# Reading a minibinder interface, mutation by mutation

The target is a GIY-YIG domain-containing protein from Sphingomonas sanguinis, or possibly one domain of it. Its binding site combines strand residues, a neighbouring helix and nearby loops, and is rich in arginine and lysine.

Target sequence: MIEAELQSLDFSLWAKIQLKHDRLRFDYKARPADRREGFVYAWVWTTSDGQAKEICYVGKAGGTLAARAGQHREGFKGNGRGGALAASIRPCLADGEMWVWARHSAEQEIFGQRVSLCASEELALFGRLKPSWNKLLPKR

The starting design is a helical minibinder of 90 residues: MFKDFAKDELGKVEAMKGKSREERIKMAGNVLDNIDEEATNAKKFGEATEEEVQEVIKALAKVFPDISEEEIKKAYKEIEEEDEEFDAQQ

Modelled complex:
């Protein structure tokens, strides 16, 4: 089960993605500590029957989740990966809901600096969760 | 905290120093959009008041003396109106 696997990886439900005037909005269902930085997250499509059906997208936030949400909003109208995400999410929202599950990534001290492992965790999760959209997005 | 989020967002506008007037207004409008979302969520969880939100909006309007609060709100409104026209075509 998608939800059970995400929970086993210490993901928790964070927000529901909505389109308001064709603009992304994140409606928080939980409030992570505002200043925590370094997260991985997954966009999980839930059909009208209430079942999680697909892990669509996996990403990371080097800073806060709120800052990353803003980056998604800004990119949604662009021609790159943000625009491709826009094209992918619209039909999903017509037939269901998109939920964001998030995990505060592990931290490590490297060269005397506290560093989030979110980039490494994101890479591992591509193999572990096999999100359906990431390989289809434009290369950077 | 809402104020810490807002401080980071205001920094994005401040970083536009030296850019054209239009670019600075557009960034300020985008930042207002981000502040609106965070304010909506923060108020839902009792973590911000309307007074705190308005204080942040006033601070945003003061970043560049040649750009008014009215211009920033218009830039945000223009983004929203464009989205509405796009939605209506779909």
């Amino acid at each position: 089960m998608i939800e059970a696997e995400l929970q086993s990886l210490d993901f928790s439900l964070w927000a529901k993605i909505q389109l308001k005037h064709d603009r992304l909005r994140f409606d928080y269902k939980a409030r992570p500590a505002d200043r925590r930085e370094g997260f991985v997250y997954a966009w999980v499509w839930t059909t009208s029957d209430g079942q999680a059906k697909e892990i669509c997208y996996v990403g990371k936030a080097g800073g806060t989740l709120a800052a990353r949400a803003g980056q998604h909003r800004e990119g949604f109208k662009g021609n790159g990966r943000g625009g491709a995400l826009a094209a992918s999410i619209r039909p999903c929202l017509a037939d269901g809901e998109m939920w964001v599950w998030a995990r505060h990534s592990a931290e490590q001290e490297i060269f005397g600096q506290r560093v989030s492992l979110c980039a490494s965790e994101e890479l591992a999760l591509f193999g572990r969760l096999k999100p359906s959209w990431n390989k289809l997005l434009p290369k950077r | 905290m809402f104020k810490d989020f807002a401080k980071d967002e205001l920094g994005k506008v401040e970083a536009m120093k030296g850019k054209s007037r239009e670019e600075r207004i557009k960034m300020a409008g985008n930042v207002l959009d981000n502040i609106d979302e965070e304010a909506t969520n923060a108020k839902k969880f009792g973590e911000a008041t309307e007074e705190e939100v308005q204080e942040v909006i006033k601070a945003l309007a003061k970043v560049f003396p040649d750009i008014s609060e009215e211009e920033i709100k218009k830039a945000y409104k223009e983004i929203e109106e464009e989205d509405e026209e796009f939605d209506a075509q779909q």

The binder meets the site mainly through helix 2, with further contacts from helices 1 and 4. Every structure and binding outcome here is a computational estimate, and none has been measured. Each trial is made on the best design so far and compared with it.

## Trial 1: Position 1

Mutating binder methionine 1 to tyrosine weakens predicted binding. Met1 lies in a loop and only grazes target Asp34. The variant cannot be placed reliably on the target, and so faint an original contact does not explain why. Methionine stays.

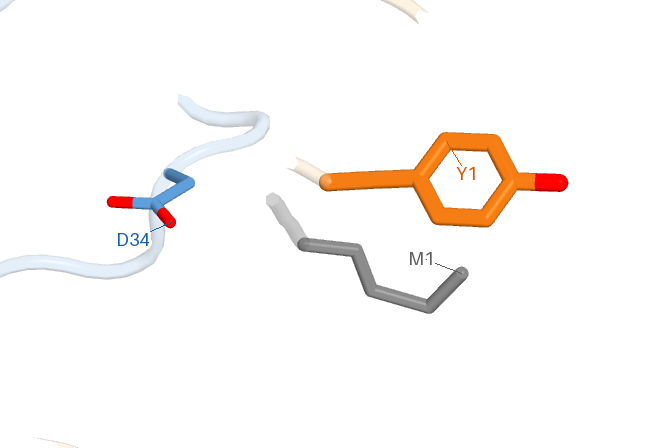
Methionine 1 to tyrosine near target Asp34, with the old side chain gray, the new one orange and target residues blue. These views use one predicted model apiece and draw its polar contacts as dashes; the text counts only contacts that most of the models share.

## Trial 2: Position 44

With lysine 44 changed to valine, the binder is far less likely to bind, by the model. Lys44, on helix 2, forms a salt bridge with target Asp27 and a hydrogen bond to the backbone of target Tyr28. Valine's short, nonpolar side chain can make neither, which probably explains why no convincing complex emerges. Lysine is kept.

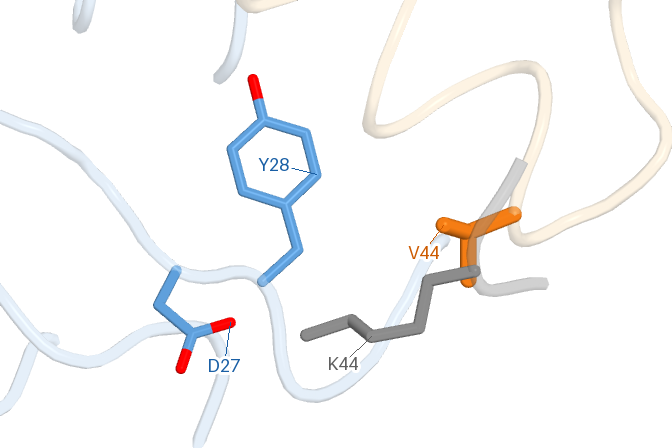
Lysine 44 to valine, with target Asp27 and Tyr28.

## Trial 3: Positions 84 and 86

Glutamate 84 to lysine and phenylalanine 86 to valine together leave predicted binding about the same. Both lie on helix 4, where either residue at 84 just brushes target His21 and neither residue at 86 holds a steady contact. Elsewhere, binder Lys12 gains a salt bridge to target Glu74, without evident benefit. The pair is not adopted.

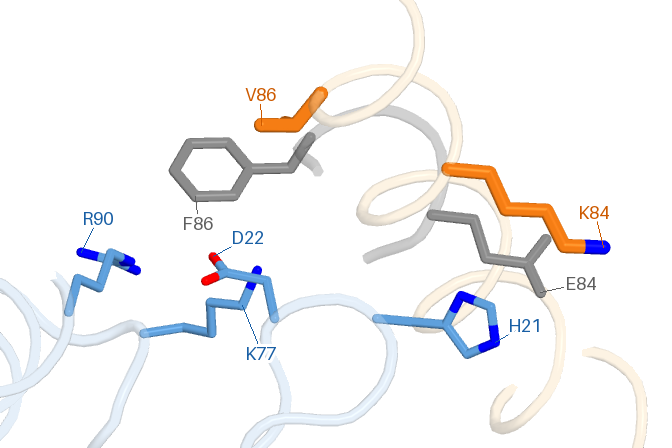
Glutamate 84 to lysine and phenylalanine 86 to valine, with target His21, Asp22, Lys77 and Arg90.

## Trial 4: Position 76

Tyrosine 76 to phenylalanine comes out roughly level in the prediction. Without its hydroxyl, this helix 4 residue gives up a hydrogen bond to target Arg25 and rests against target Arg23. The backbone of binder Asp33 picks up a hydrogen bond to Arg25, which may compensate. Tyrosine remains.

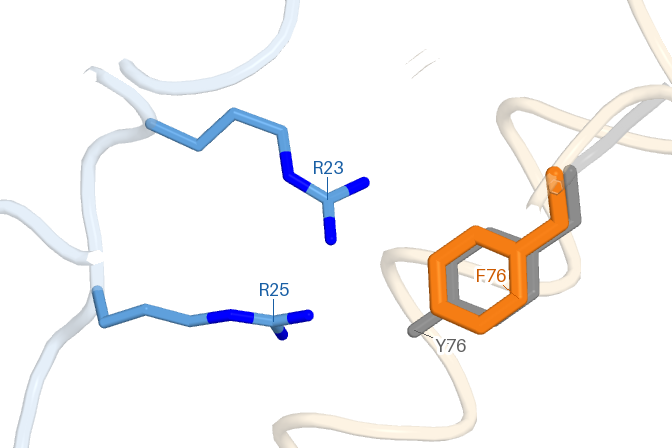
Tyrosine 76 to phenylalanine, with target Arg23 and Arg25.

## Trial 5: Positions 76 and 87

Combining tyrosine 76 to phenylalanine with aspartate 87 to glycine also makes little difference to predicted binding. Phe76 now only skims target Arg23 and Arg25. Glycine removes a like-charge encounter between helix 4 and target Asp22, but also the packing there, so the effects may cancel. Neither mutation is carried forward.

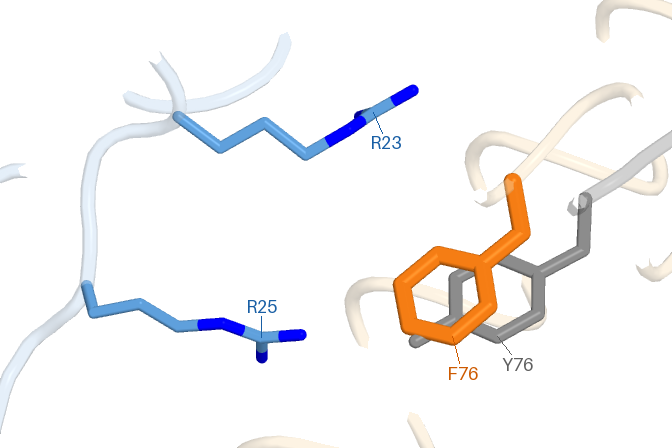
Tyrosine 76 to phenylalanine, with target Arg23 and Arg25.

## Trial 6: Positions 27 and 82

Methionine 27 to arginine, together with glutamate 82 to lysine, gives stronger predicted binding. Met27, on helix 2, has no lasting contact, whereas the long, positive Arg27 reaches target Glu74 and forms a salt bridge. Position 82, on helix 4, makes no steady contact before or after. The bridge is a plausible cause, but neither mutation is tested alone. Both enter the best design so far.

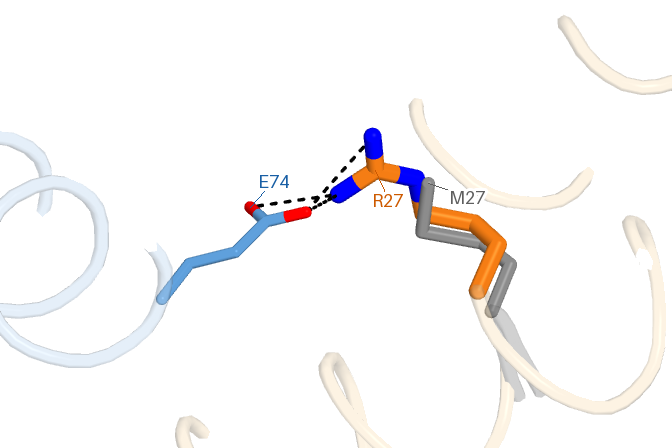
Methionine 27 to arginine, with target Glu74.

## Trial 7: Position 80

Changing glutamate 80 to methionine makes the design inferior by the score. In the best design so far, this helix 4 glutamate hydrogen-bonds to target His21 and forms a salt bridge with target Arg23. Uncharged methionine keeps only a glancing touch on Arg23, so the lost polar contacts probably account for the drop. Glu80 stays.

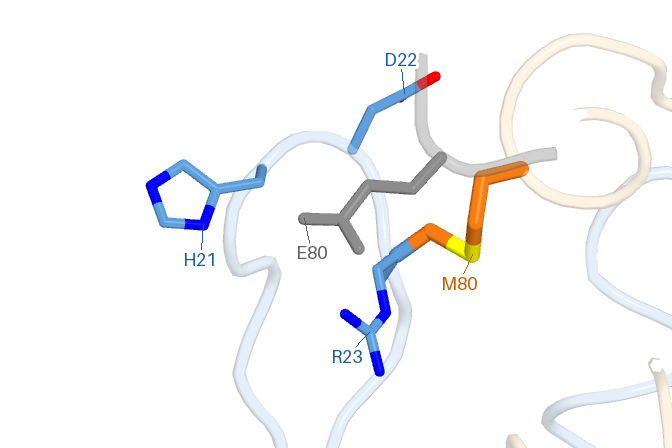
Glutamate 80 to methionine, with target His21, Asp22 and Arg23.

## Trial 8: Position 33

Aspartate 33 to threonine falls far behind in the prediction. From helix 2, Asp33 forms salt bridges with target Arg23 and Arg25. Threonine is polar but neutral, and the variant has no dependable binding arrangement. These arginines appear to need a negative partner here, and aspartate is retained.

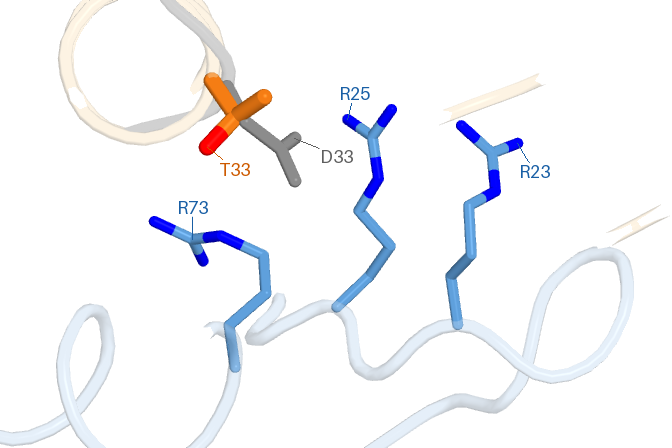
Aspartate 33 to threonine, with target Arg23, Arg25 and Arg73.

## Trial 9: Positions 34 and 37

Predicted binding is much weaker when asparagine 34 to serine accompanies glutamate 37 to lysine. Both original helix 2 residues engage target Arg73, Asn34 by a hydrogen bond and Glu37 by a salt bridge. Glu37 also hydrogen-bonds to the backbone of target Phe26. Serine may be too short and lysine may repel Arg73, but the model settles on no clear complex and the effects cannot be separated. Both mutations are dropped.

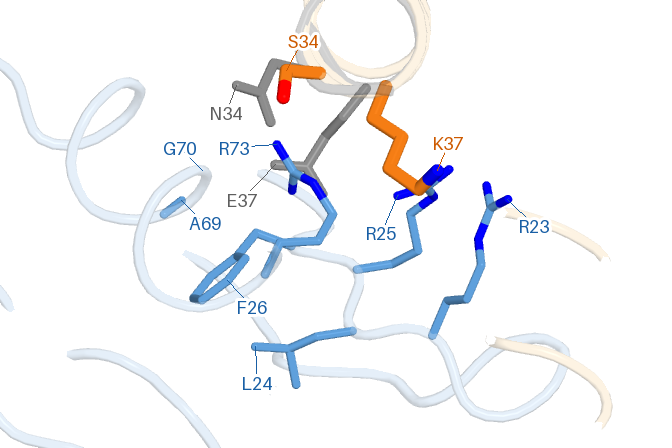
Asparagine 34 to serine and glutamate 37 to lysine, overlaid on the earlier design's pose, with target Arg25, Phe26 and Arg73.

## Trial 10: Position 37

By the model, glutamate 37 to phenylalanine leaves the binder far less likely to bind. Glu37 lies against target Phe26 and Arg73, bonding to the backbone of one and the side chain of the other. The variant's placement is uncertain, but a bulky ring with no hydrogen-bonding atoms would plausibly leave both groups unsatisfied. The mutation is set aside.

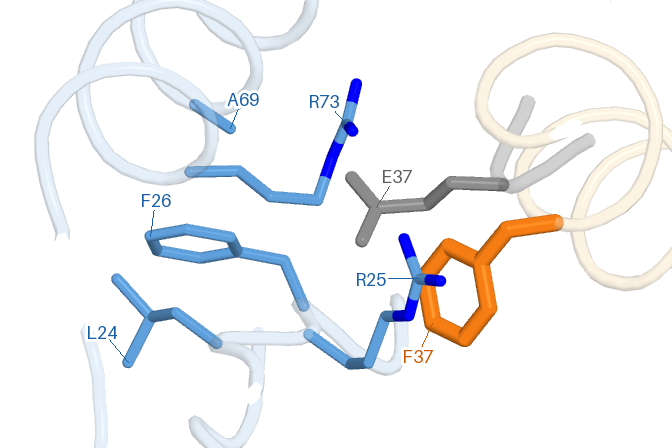
Glutamate 37 to phenylalanine, with target Arg25, Phe26 and Arg73.

## Trial 11: Positions 1 and 45

Methionine 1 to tyrosine plus phenylalanine 45 to arginine is far inferior by the score. Met1 here contacts target Asp34, while Phe45, on helix 2, nestles against target Tyr28, Ala30 and Arg31. No reliable complex is found. Arginine would replace aromatic packing with a positive charge beside Arg31, but Tyr1 was already unfavourable alone, so the loss cannot be assigned to position 45. Neither is kept.

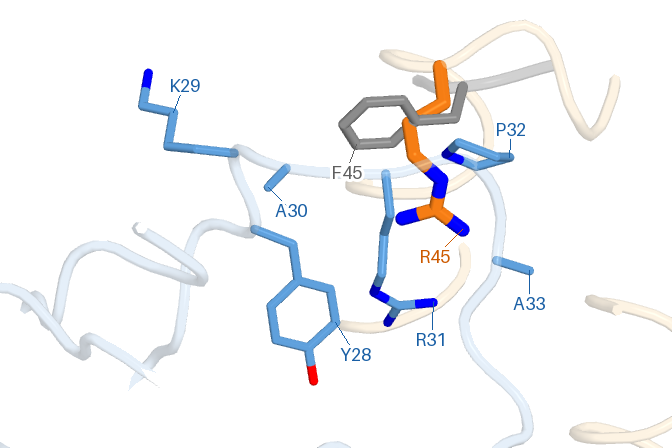
Phenylalanine 45 to arginine, with target Tyr28, Lys29, Ala30 and Arg31.

## Trial 12: Positions 37 and 38

Glutamate 37 to aspartate with glutamate 38 to arginine sharply weakens predicted binding. The first mutation shortens the side chain serving target Phe26 and Arg73. The second reverses the charge of a helix 2 residue that hydrogen-bonds to target Tyr28 and forms a salt bridge with target Arg31. Repulsion is a reasonable suspect, although there is no trustworthy structure to confirm it. The pair is discarded.

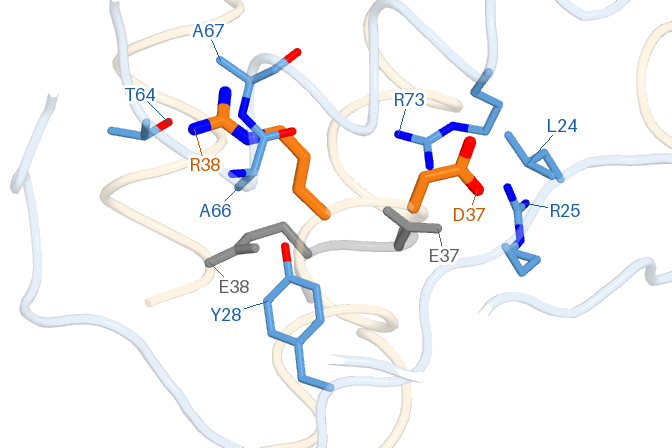
Glutamate 37 to aspartate and glutamate 38 to arginine, overlaid on the earlier design's pose, with target Arg25, Tyr28 and Arg73.

## Trial 13: Position 29

Glycine 29 to glutamate comes out far ahead in the prediction. Neither residue has a steady target contact, so direct contacts do not explain the gain. Glycine favours helices poorly, and glutamate may steady helix 2. Helix 4 also changes its contacts: binder Asp83 gains a salt bridge with target Arg25 and packs against target Lys20, the backbone of binder Lys82 hydrogen-bonds to target His21, and binder Tyr76 loses its hold. Glu29 joins the best design so far.

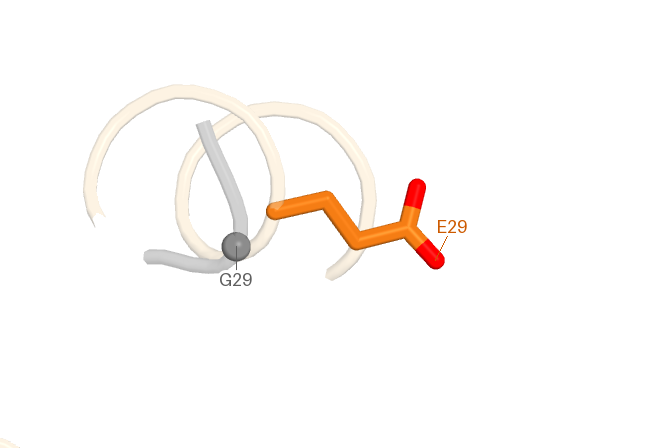
Glycine 29 to glutamate, with no target residue close enough to draw.

## Trial 14: Position 37

Mutating glutamate 37 to asparagine makes the design more likely to bind, by the model. Asn37 keeps the packing against target Arg25, Phe26 and Arg73 and the hydrogen bond to the Phe26 backbone. A hydrogen bond to Arg73 replaces the salt bridge, and binder Glu38 now packs against target Tyr28. Charge seems dispensable here, and the shorter side chain may fit better. Asn37 is carried forward.

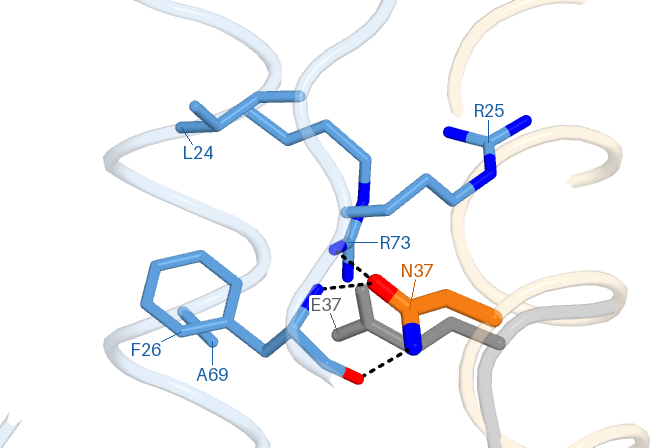
Glutamate 37 to asparagine, with target Arg25, Phe26 and Arg73.

## Trial 15: Position 30

Asparagine 30 to aspartate leaves predicted binding essentially unchanged. Asn30, on helix 2, hydrogen-bonds to the oppositely charged target residues Glu74 and Lys77. Aspartate gains a salt bridge with Lys77 but puts negative charge beside Glu74, while binder Asp33 loses its own bridge to Lys77. The exchange appears to balance, and asparagine stays.

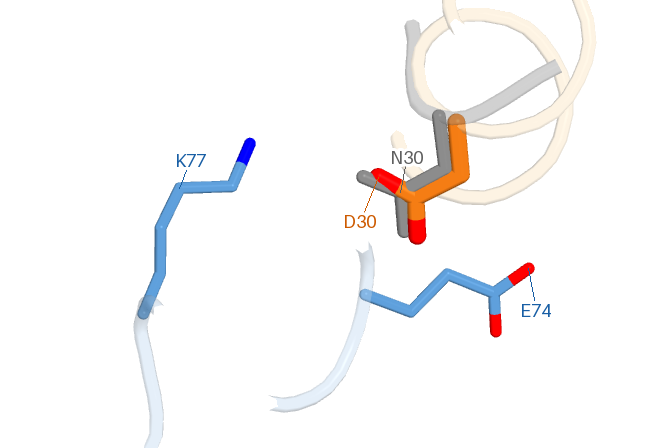
Asparagine 30 to aspartate, with target Glu74 and Lys77.

## Trial 16: Position 37

With asparagine 37 changed to isoleucine, the design is far inferior by the score. Ile37 still leans on target Arg25 but loses the contacts with target Phe26 and Arg73, hydrogen bonds included. Nearby, the salt bridges from binder Asp33 to target Lys77 and binder Asp36 to Arg25 disappear. As with phenylalanine, nonpolar bulk seems a poor substitute for hydrogen bonding. Asn37 remains.

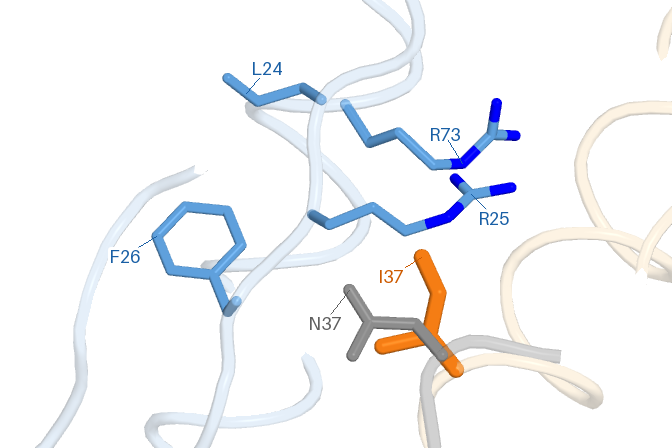
Asparagine 37 to isoleucine, with target Arg25, Phe26 and Arg73.

## Trial 17: Position 79

Isoleucine 79 to arginine comes out behind in the prediction. Ile79, on helix 4, makes only light contact with target Arg23 and Arg25. Arginine packs against Arg23 but brings positive charge close to both, and binder Asp83 loses its salt bridge to Arg25. Repulsion probably outweighs a new bridge from binder Glu29 to Arg23. Isoleucine is kept.

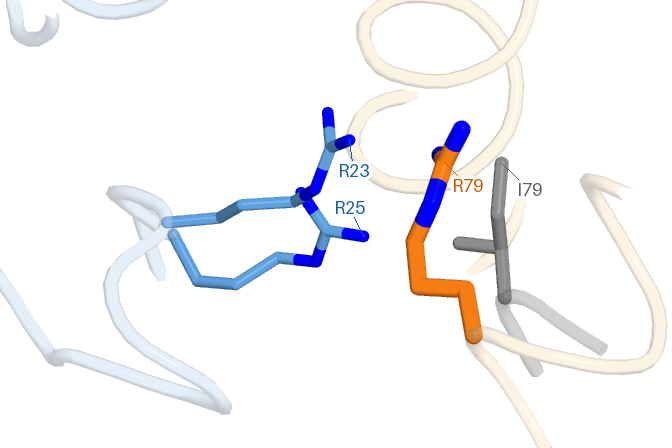
Isoleucine 79 to arginine, with target Arg23 and Arg25.

## Trial 18: Position 37

Asparagine 37 to aspartate is about equal by the score. Asp37 preserves the hydrogen bond to the backbone of target Phe26 and forms a salt bridge with target Arg73, though binder Asp33 loses its bridge to target Arg23. Either short polar residue seems to fit. This points to Arg38 as the likelier problem in trial 12, although that trial used an earlier design. Asparagine stays.

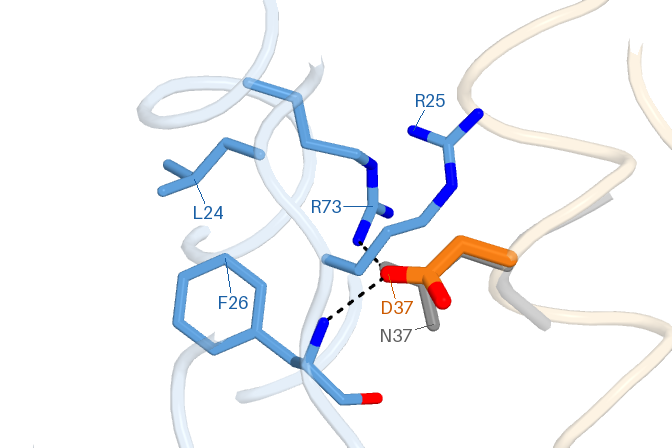
Asparagine 37 to aspartate, with target Arg25, Phe26 and Arg73.

## What this target wants from a binder

The overall best design comes from trial 14 and carries methionine 27 to arginine, glycine 29 to glutamate, glutamate 37 to asparagine and glutamate 82 to lysine. Its predicted binding is far stronger than the starting design's, and its interface is modelled with confidence.

Final sequence: MFKDFAKDELGKVEAMKGKSREERIKRAENVLDNIDNEATNAKKFGEATEEEVQEVIKALAKVFPDISEEEIKKAYKEIEEKDEEFDAQQ

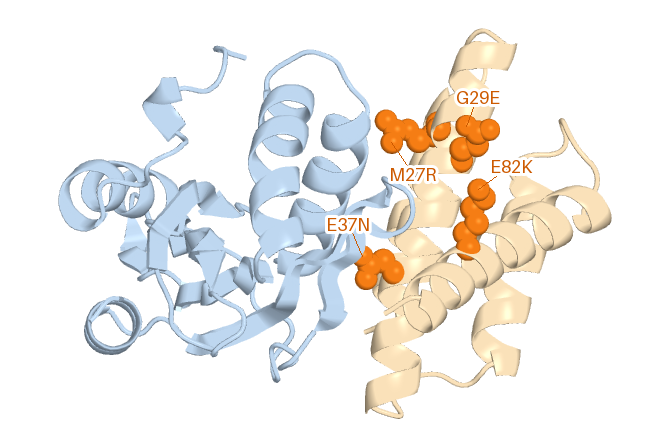
The whole final complex, with the target pale blue, the binder pale orange and side chains that differ from the start as orange spheres.

The predictions favor an interface carried by helix 2. Position 33 needs a negative charge for target Arg23 and Arg25, and position 44 a long, positive side chain for target Asp27 and the Tyr28 backbone. Position 37 does best with asparagine or aspartate, short residues that can bond to both the target's Phe26 backbone and Arg73.

With less direct evidence, they favor binder Arg27 opposite target Glu74, Asn34 beside target Arg73, and Glu38 and Phe45 against target Tyr28. On helix 4, acidic residues at 80 and 83 suit the target's basic strand residues. Glutamate is strongly preferred to glycine at binder position 29, perhaps because it supports the helix.

The predictions argue against nonpolar replacements at binder positions 37, 44 and 80, tyrosine at position 1, and positive side chains aimed at the target's arginines, most clearly from position 79.